Researcher: The target is a helix-turn-helix transcriptional regulator from Ruminococcus: MKQTGLESISKAAGVSSQHLCRLFRQTLNCRPMEYITKRNIQAAKMLLAETQKTIDQIAGETGFCDSSYFCKIFQRFESITPSQFRSIEQAL

The starting nanobody, numbered sequentially, is: DVQLQASGGGSVQAGGSLRLSCVASQNVSRFDVLGWYRQVPGSQRERVALILNGKPKAAGSVEGRFTISRDNAKNSIYLQMNNLKPEDSAVYYCRAQSGRKYWGQGTQVTVSS

In silico complex, binder last:
């Protein structure tokens, strides 16, 4: 899910993107979203390995609305942080 | 330089177990990262498990089923694979890293349903 969609909803609703993201986390803490999150984590791994985009950019581009949550979920799926993953995958 | 030789692959039915071995030409204790990756044709290699600064870490896709370990005396790392599923079928590669990364040759794992 792209960051652009969240910004459009934020504009329409008159609230900040961070506030809207917090509401989604509070309402979507149930397990059905984990499948979609797995696909987003796979996309993030590709970007971490192949590009120099920041963690914030990758979080946004892969459908996570803040990087703190992205890092927590990434570590849950991968058992290492995004920065550790990048360092290991981009080693010469 | 550093050579890694992986072995232990084979054919097994779903639910079965295999143990992969990888022997290094140098002491495995010198590496900050030791690991196992796997690759299905047409896809990029996927990390399966690592020992990162002495601590084993398994990817979520194999959590609870695969365990990485090392034996410094034998200059070896291992991947114990339990409760194998057809989606685990792949060529498995060991990897070592200390600054530079080094790859072993692959060993084929085939899991039939």
């Amino acid at each position: 899910m792209k960051q652009t969609g969240l910004e459009s909803i934020s504009k329409a609703a008159g609230v900040s993107s961070q506030h809207l993201c917090r509401l989604f986390r509070q309402t979507l803490n149930c397990r059905p979203m984990e499948y979609i999150t797995k696909r987003n984590i796979q996309a993030a791994k590709m970007l971490l390995a192949e590009t120099q985009k920041t963690i914030d950019q990758i979080a946004g581009e892969t459908g996570f609305c803040d990087s703190s949550y992205f890092c927590k979920i990434f570590q849950r799926f991968e058992s290492i942080t995004p920065s550790q993953f990048r360092s290991i995958e981009q080693a010469l | 330089d550093v050579q890694l030789q992986a072995s232990g692959g084979g054919s097994v039915q779903a639910g079965g177990s295999l143990r992969l071995s990888c022997v290094a030409s140098q002491n495995v204790s010198r590496f900050d990262v030791l690991g196992w990756y796997r690759q299905v044709p047409g896809s990029q290699r996927e990390r399966v498990a690592l020992i990162l600064n002495g601590k084993p870490k398994a990817a979520g896709s194999v959590e609870g089923r695969f365990t990485i370990s090392r034996d410094n005396a034998k200059n070896s790392i291992y991947l114990q694979m339990n409760n194998l599923k057809p989606e685990d079928s792949a060529v498995y590669y060991c990897r070592a890293q200390s600054g530079r990364k080094y790859w072993g040759q692959g060993t084929q794992v085939t899991v039939s349903s």

Modeller: All structures and outcomes here are predictions and may not reflect real binding.

Researcher: The first mutant is D32S+K57G. Binder D32, in CDR1, has no steady contact, while K57, in CDR2, rests against target S79 and I80. Is binding better?

Modeller: Better, by prediction, so this becomes the parent. S32 remains free, G57 only brushes S79, and binder L52 gains contact with target I88. Removing the long lysine may let CDR2 settle, though either replacement could be responsible.

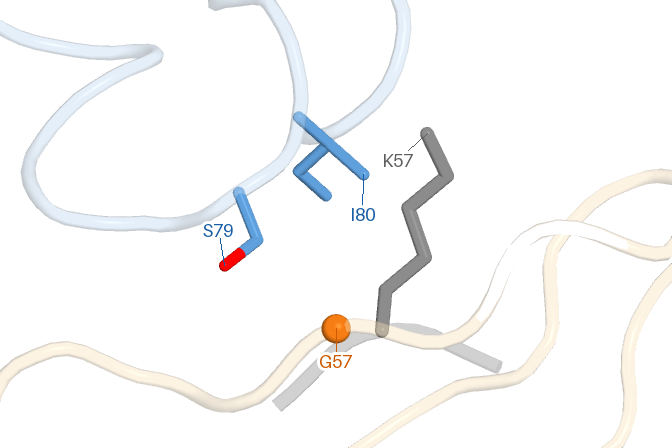
K57G near target S79 and I80, with the old side chain gray, the new orange and target residues blue. Here and below, any dashes link polar atoms that lie close in one sampled model; the text counts only contacts that most of the models share.

Researcher: Next is L50I+G57A+R95G. Binder L50 in CDR2 and R95 in CDR3 both lean on target I88, and R95 hydrogen-bonds to its backbone. G57 grazes target S79. The consequence?

Modeller: Decline, predicted to be large. I50 scarcely reaches I88, A57 adds little, G95 loses its contacts, and binder Y37 loses its hydrogen bond to target E89. The helix contacts seem weakened, but no single replacement can be blamed.

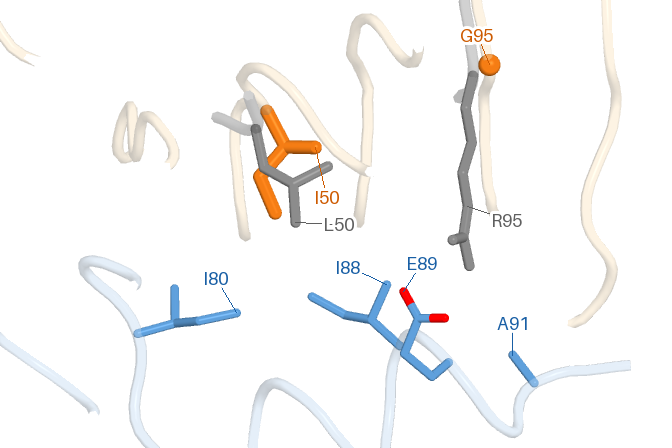
R95G and L50I beside target I80, I88, E89 and A91.

Researcher: Binder L52 lies against target Q84 and I88. Does the nanobody bind better with L52F?

Modeller: No, the prediction is far worse, with no reliable placement on the target. A rigid ring may not fit where leucine does.

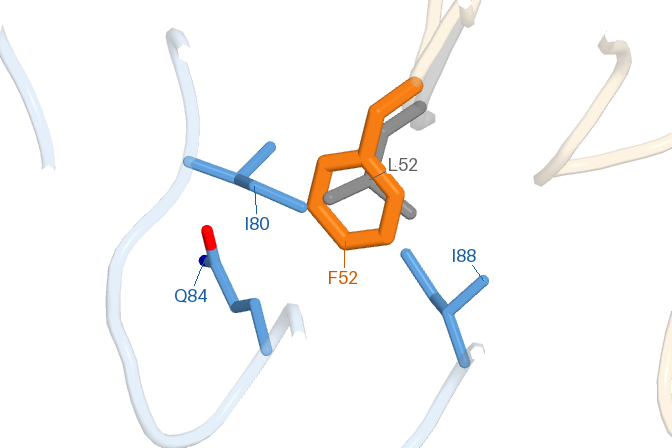
L52F with target I80, Q84 and I88.

Researcher: Consider A58S+R95V+G99A. Binder A58 hydrogen-bonds through its backbone to target S79, R95 holds target I88, and G99 in CDR3 has no steady partner. Would you expect a looser hold?

Modeller: No, a tighter one is predicted, and this is the new parent. S58 keeps the bond, while V95 and A99 make no lasting contact. Binder K101 now bonds to the backbones of target I88 and L92, giving up its bond to A91. The arginine appears dispensable, perhaps because K101 takes over at I88, but credit belongs to the set.

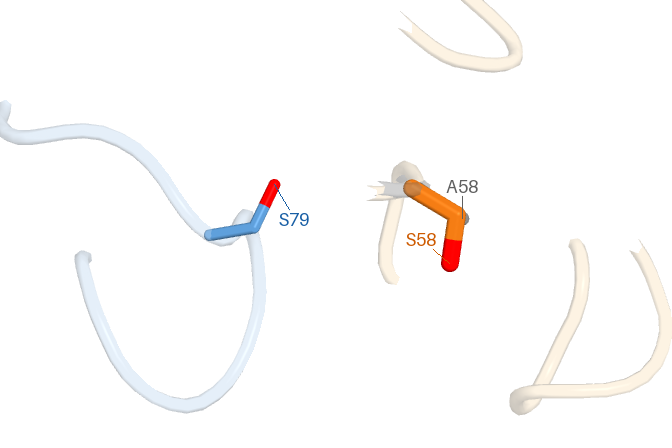
A58S beside target S79.

Researcher: Binder L50 contacts target I88, G57 skims target S79, and S58 bonds to S79. Is L50V+G57P+S58I likely to hurt?

Modeller: Yes, it likely hurts badly, and no dependable complex emerges. Proline and two beta-branched residues restrict the backbone, which might distort CDR2.

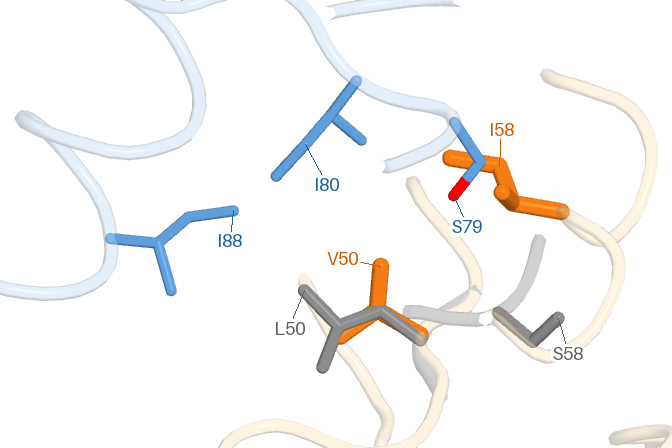
S58I and L50V laid onto the parent's pose, with target S79, I80 and I88.

Researcher: Binder L50 sits on target I88, and L52 on target Q84. Is L50M+L52I a gain or a loss?

Modeller: A predicted loss. M50 retains I88, but I52 trades Q84 for target I80 and I88. Both remain hydrophobic, so shape may matter more than greasiness.

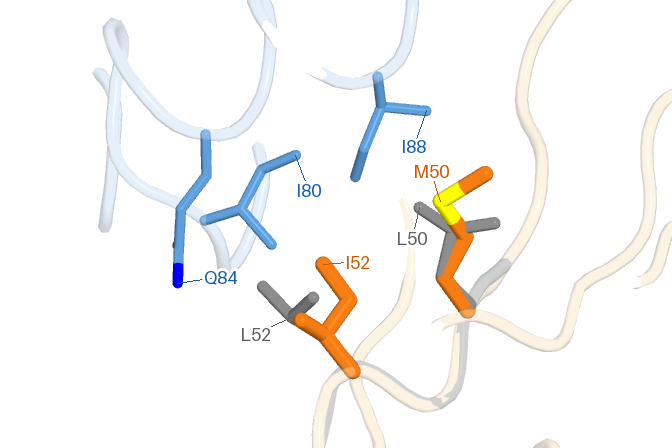
L52I and L50M among target I80, Q84 and I88.

Researcher: Now L52I+G57Q+R100P. Binder L52 meets target Q84, while G57 and CDR3's R100 lightly touch target S79 and L92, respectively. Is binding better?

Modeller: No, it is predicted to be much worse, without a trustworthy pose. Glutamine could crowd CDR2, or proline could bend CDR3; the effects cannot be separated.

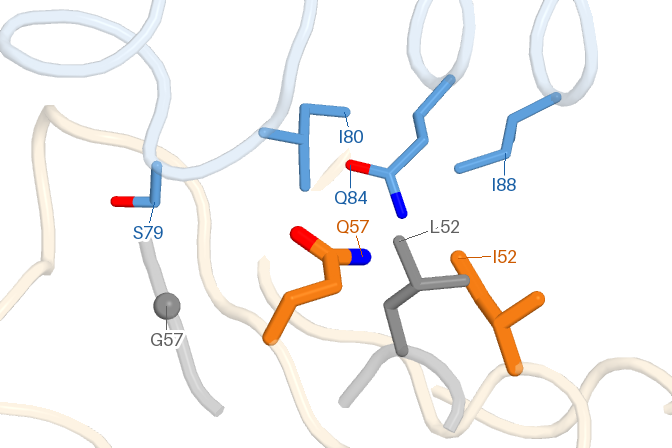
L52I and G57Q near target S79, I80, Q84 and I88.

Researcher: Take L52Y+Q97W+K101G. Besides binder L52 on target Q84, Q97 in CDR3 brushes target S87, I88 and A91, and K101 bonds to the I88 and L92 backbones. One word?

Modeller: Decline, and a steep one in the prediction. The binder finds no convincing position. Adding two bulky rings while removing the lysine's hydrogen-bonding tip plausibly disrupts both loops' contacts.

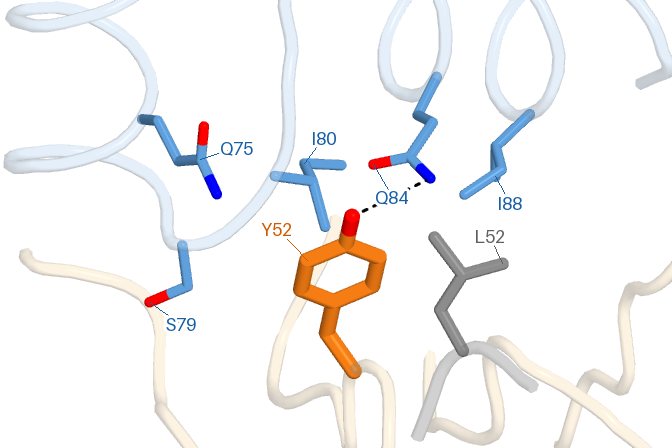
L52Y with target Q75, S79, I80, Q84 and I88.

Researcher: Binder V33, in CDR1, presses on target I88. Does V33Y bind better?

Modeller: No, far worse, as modelled. Y33 still contacts I88, but binder L50 shifts from I88 to target I80. The larger ring probably displaces its neighbor.

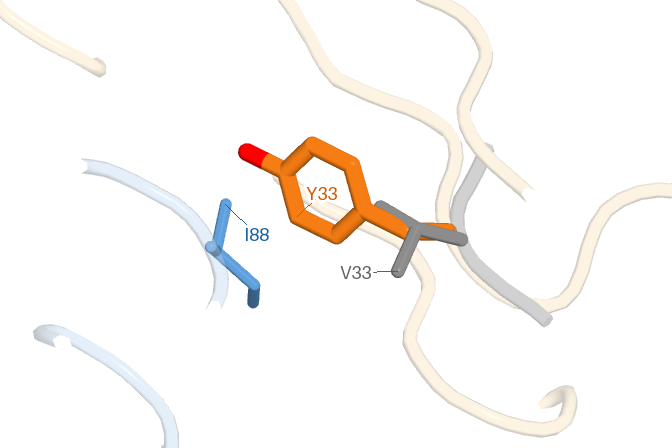
V33Y against target I88.

Researcher: Binder G57 just reaches target S79, and S58 makes a backbone bond to it. Would G57S+S58G loosen the hold?

Modeller: Yes, it is expected to loosen considerably. The bond survives and S57 grazes S79 and target I80. Binder Q44 gains a bond to target E50, while L50 loses target I88. Moving the glycine may alter the loop's preferred shape.

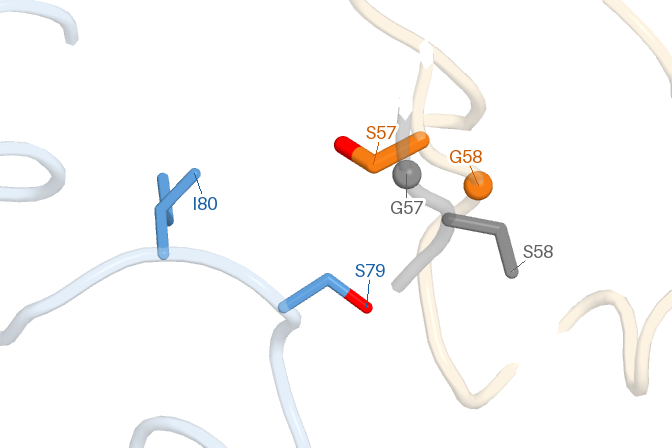
S58G and G57S beside target S79 and I80.

Researcher: Binder L50 rests on target I88, while K101 lies along target A91 and bonds to the nearby backbone. Is L50F+K101Y likely to hurt?

Modeller: Yes, severely by prediction, leaving no credible arrangement. Tyrosine lacks lysine's flexible, charged reach, and phenylalanine adds bulk; either might be the problem.

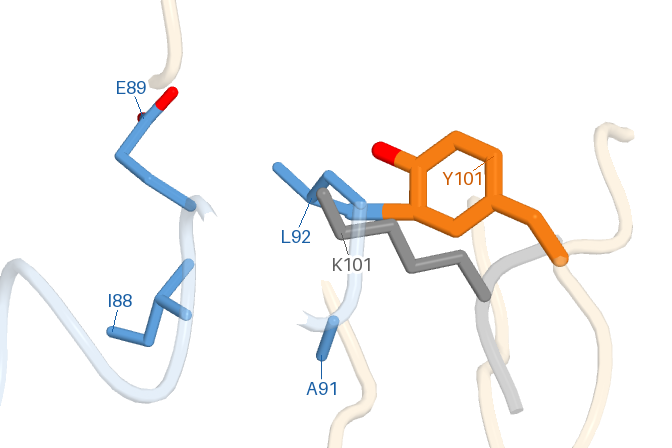
K101Y near target I88, E89, A91 and L92.

Researcher: And L50F alone, replacing that leucine on target I88: gain or loss?

Modeller: A large predicted loss. F50 moves onto target S79 and I80. Binder framework residue R47 abandons I80 and its bonds to target E78, pairing with target E89 instead. The ring seems to push this arginine out of place.

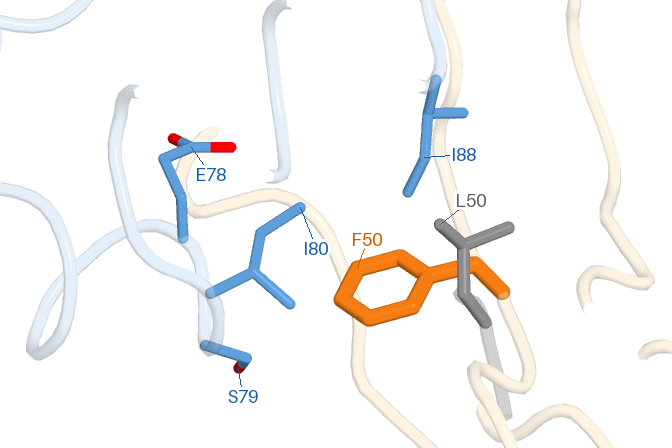
L50F with target E78, S79, I80 and I88.

Researcher: At the same I88 contact, is binding better after L50N?

Modeller: Better, yes, in the prediction, and it becomes the parent. N50 only brushes target I80, while binder K101 gains a hydrogen bond to the backbone of target E89. A compact polar residue may let the surrounding contacts settle, though its own contacts do not explain the gain.

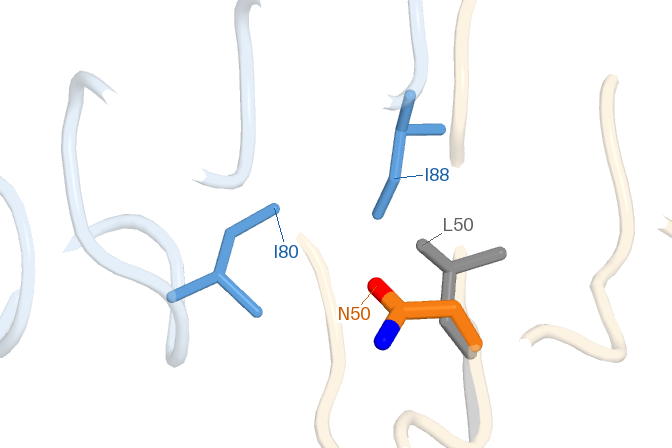
L50N near target I80 and I88.

Researcher: In this parent, binder Q97 lies against target A91. How would you sum up Q97Y?

Modeller: A sharp predicted decline. Y97 keeps A91, but binder K101 loses its bond to target E89 and leans on target L92. The ring may nudge the lysine aside.

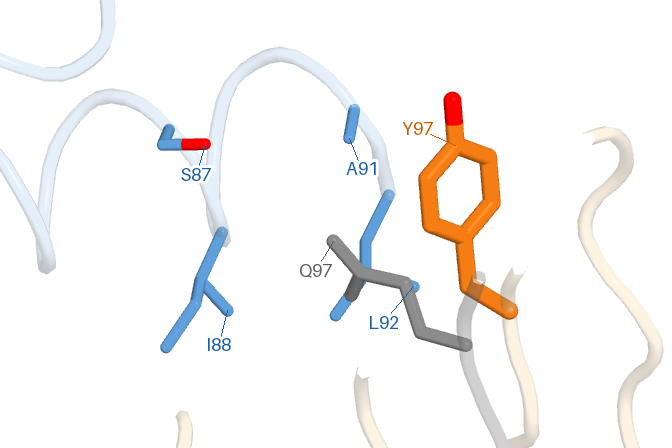
Q97Y beside target S87, I88, A91 and L92.

Researcher: Does replacing that glutamine on target A91 with arginine, Q97R, give better binding?

Modeller: No, it is predicted to be worse. R97 keeps A91 and adds a hydrogen bond to target S87's backbone, yet the K101 bond to target E89 disappears again. Both larger residues seem to disturb it.

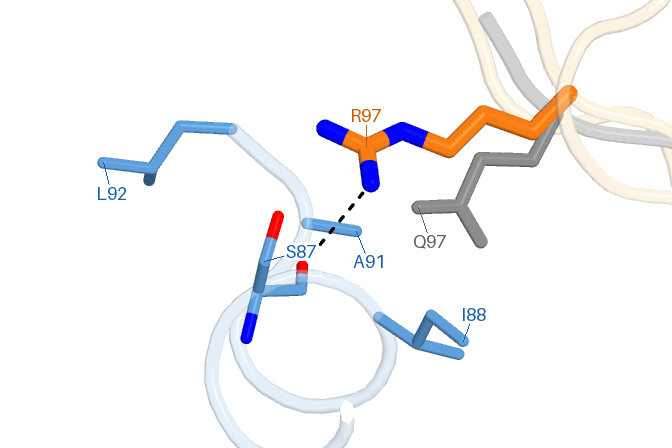
Q97R beside target S87, I88, A91 and L92.

Researcher: Binder V33 contacts target I88, and L52 contacts target Q84. Would you expect V33I+L52Q to loosen the hold?

Modeller: Yes, greatly, according to the prediction. Both keep their partners, but binder K101 loses its bond to target E89. Extra bulk at 33 or polarity at 52 could shift the fit, although the contacts say little about so large a drop.

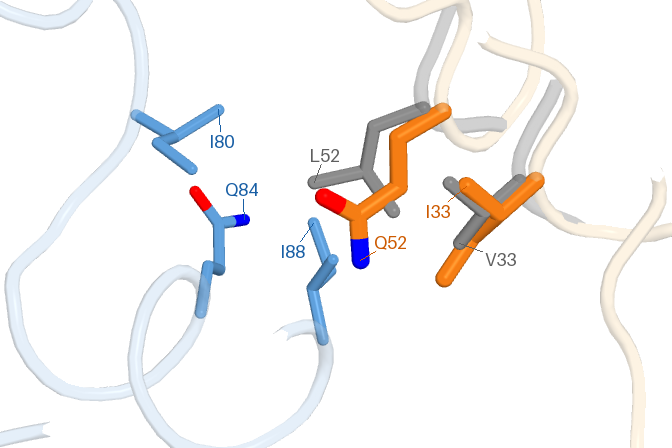
L52Q and V33I with target I80, Q84 and I88.

Researcher: Next, L52M+A59V+R100F. Binder L52 sits on target Q84, A59 in CDR2 skims target F77 and E78, and R100 grazes target L92. Likely to hurt?

Modeller: Yes, it likely hurts a lot. M52 adds target I88, V59 presses on E78, and F100 on L92. However, binder S58, G60 and K101 lose hydrogen bonds to target S79, E78 and E89, respectively. The added packing apparently cannot repay those losses.

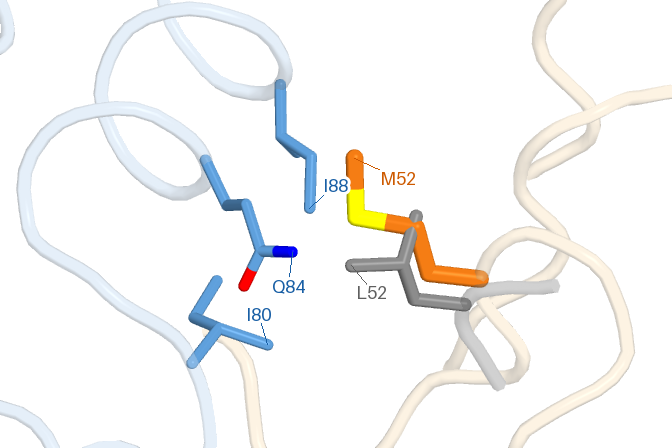
L52M among target I80, Q84 and I88.

Researcher: Binder A59 has only that light contact with target F77 and E78. Is A59G a gain or a loss?

Modeller: A heavy predicted loss, with no well-defined pose. Glycine may make the segment too flexible to present the backbone bonds from neighboring S58 and G60.

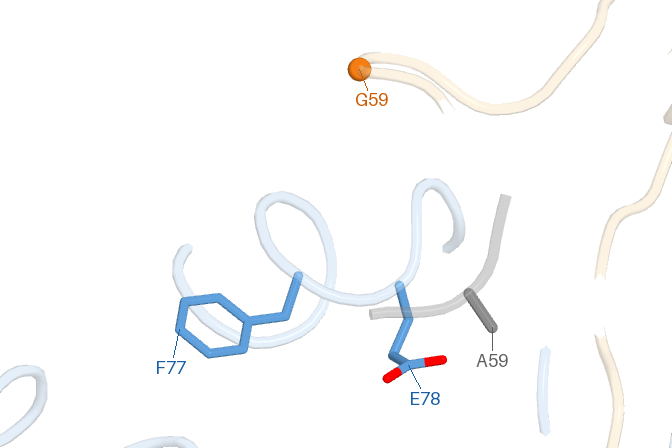
A59G laid onto the parent's pose, near target F77 and E78.

Researcher: Which design comes out best?

Modeller: The one carrying D32S+L50N+K57G+A58S+R95V+G99A, predicted to bind far better than the start, with a confidently modelled interface: DVQLQASGGGSVQAGGSLRLSCVASQNVSRFSVLGWYRQVPGSQRERVANILNGKPGSAGSVEGRFTISRDNAKNSIYLQMNNLKPEDSAVYYCVAQSARKYWGQGTQVTVSS

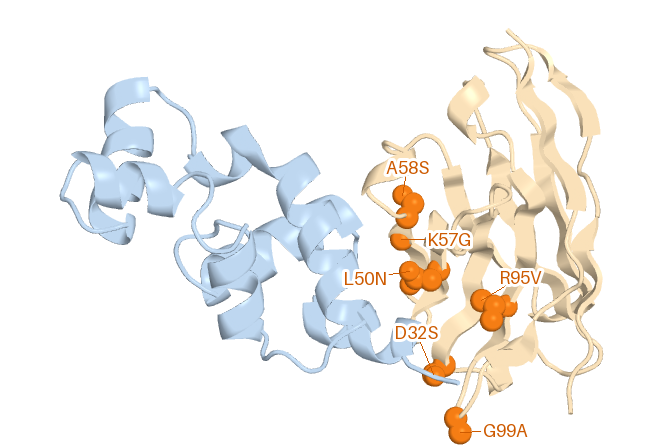
The final complex, target pale blue and binder pale orange, with side chains that differ from the start as orange spheres.

Researcher: What does this target want from a binder?

Modeller: The predictions favor gripping two neighboring stretches. Along target F77 to I80, binder S58 and G60 make backbone hydrogen bonds, and R47 forms a salt bridge with E78 while lying against I80. Nearby, they favor glycine at 57, alanine at 59 and compact, polar asparagine at 50.

From target Q84 to A91, they favor modest hydrophobic side chains: binder V33 on I88 and L52 on Q84. Polar groups complete the hold, with Y37 bonding to target E89, Q97 resting on A91, and K101 reaching the I88 and E89 backbones. Further off, binder Q44 bonds to target E50.

They disfavor aromatic rings at binder positions 33, 50, 52 and 97, and extra contacts that come at the cost of the existing hydrogen bonds.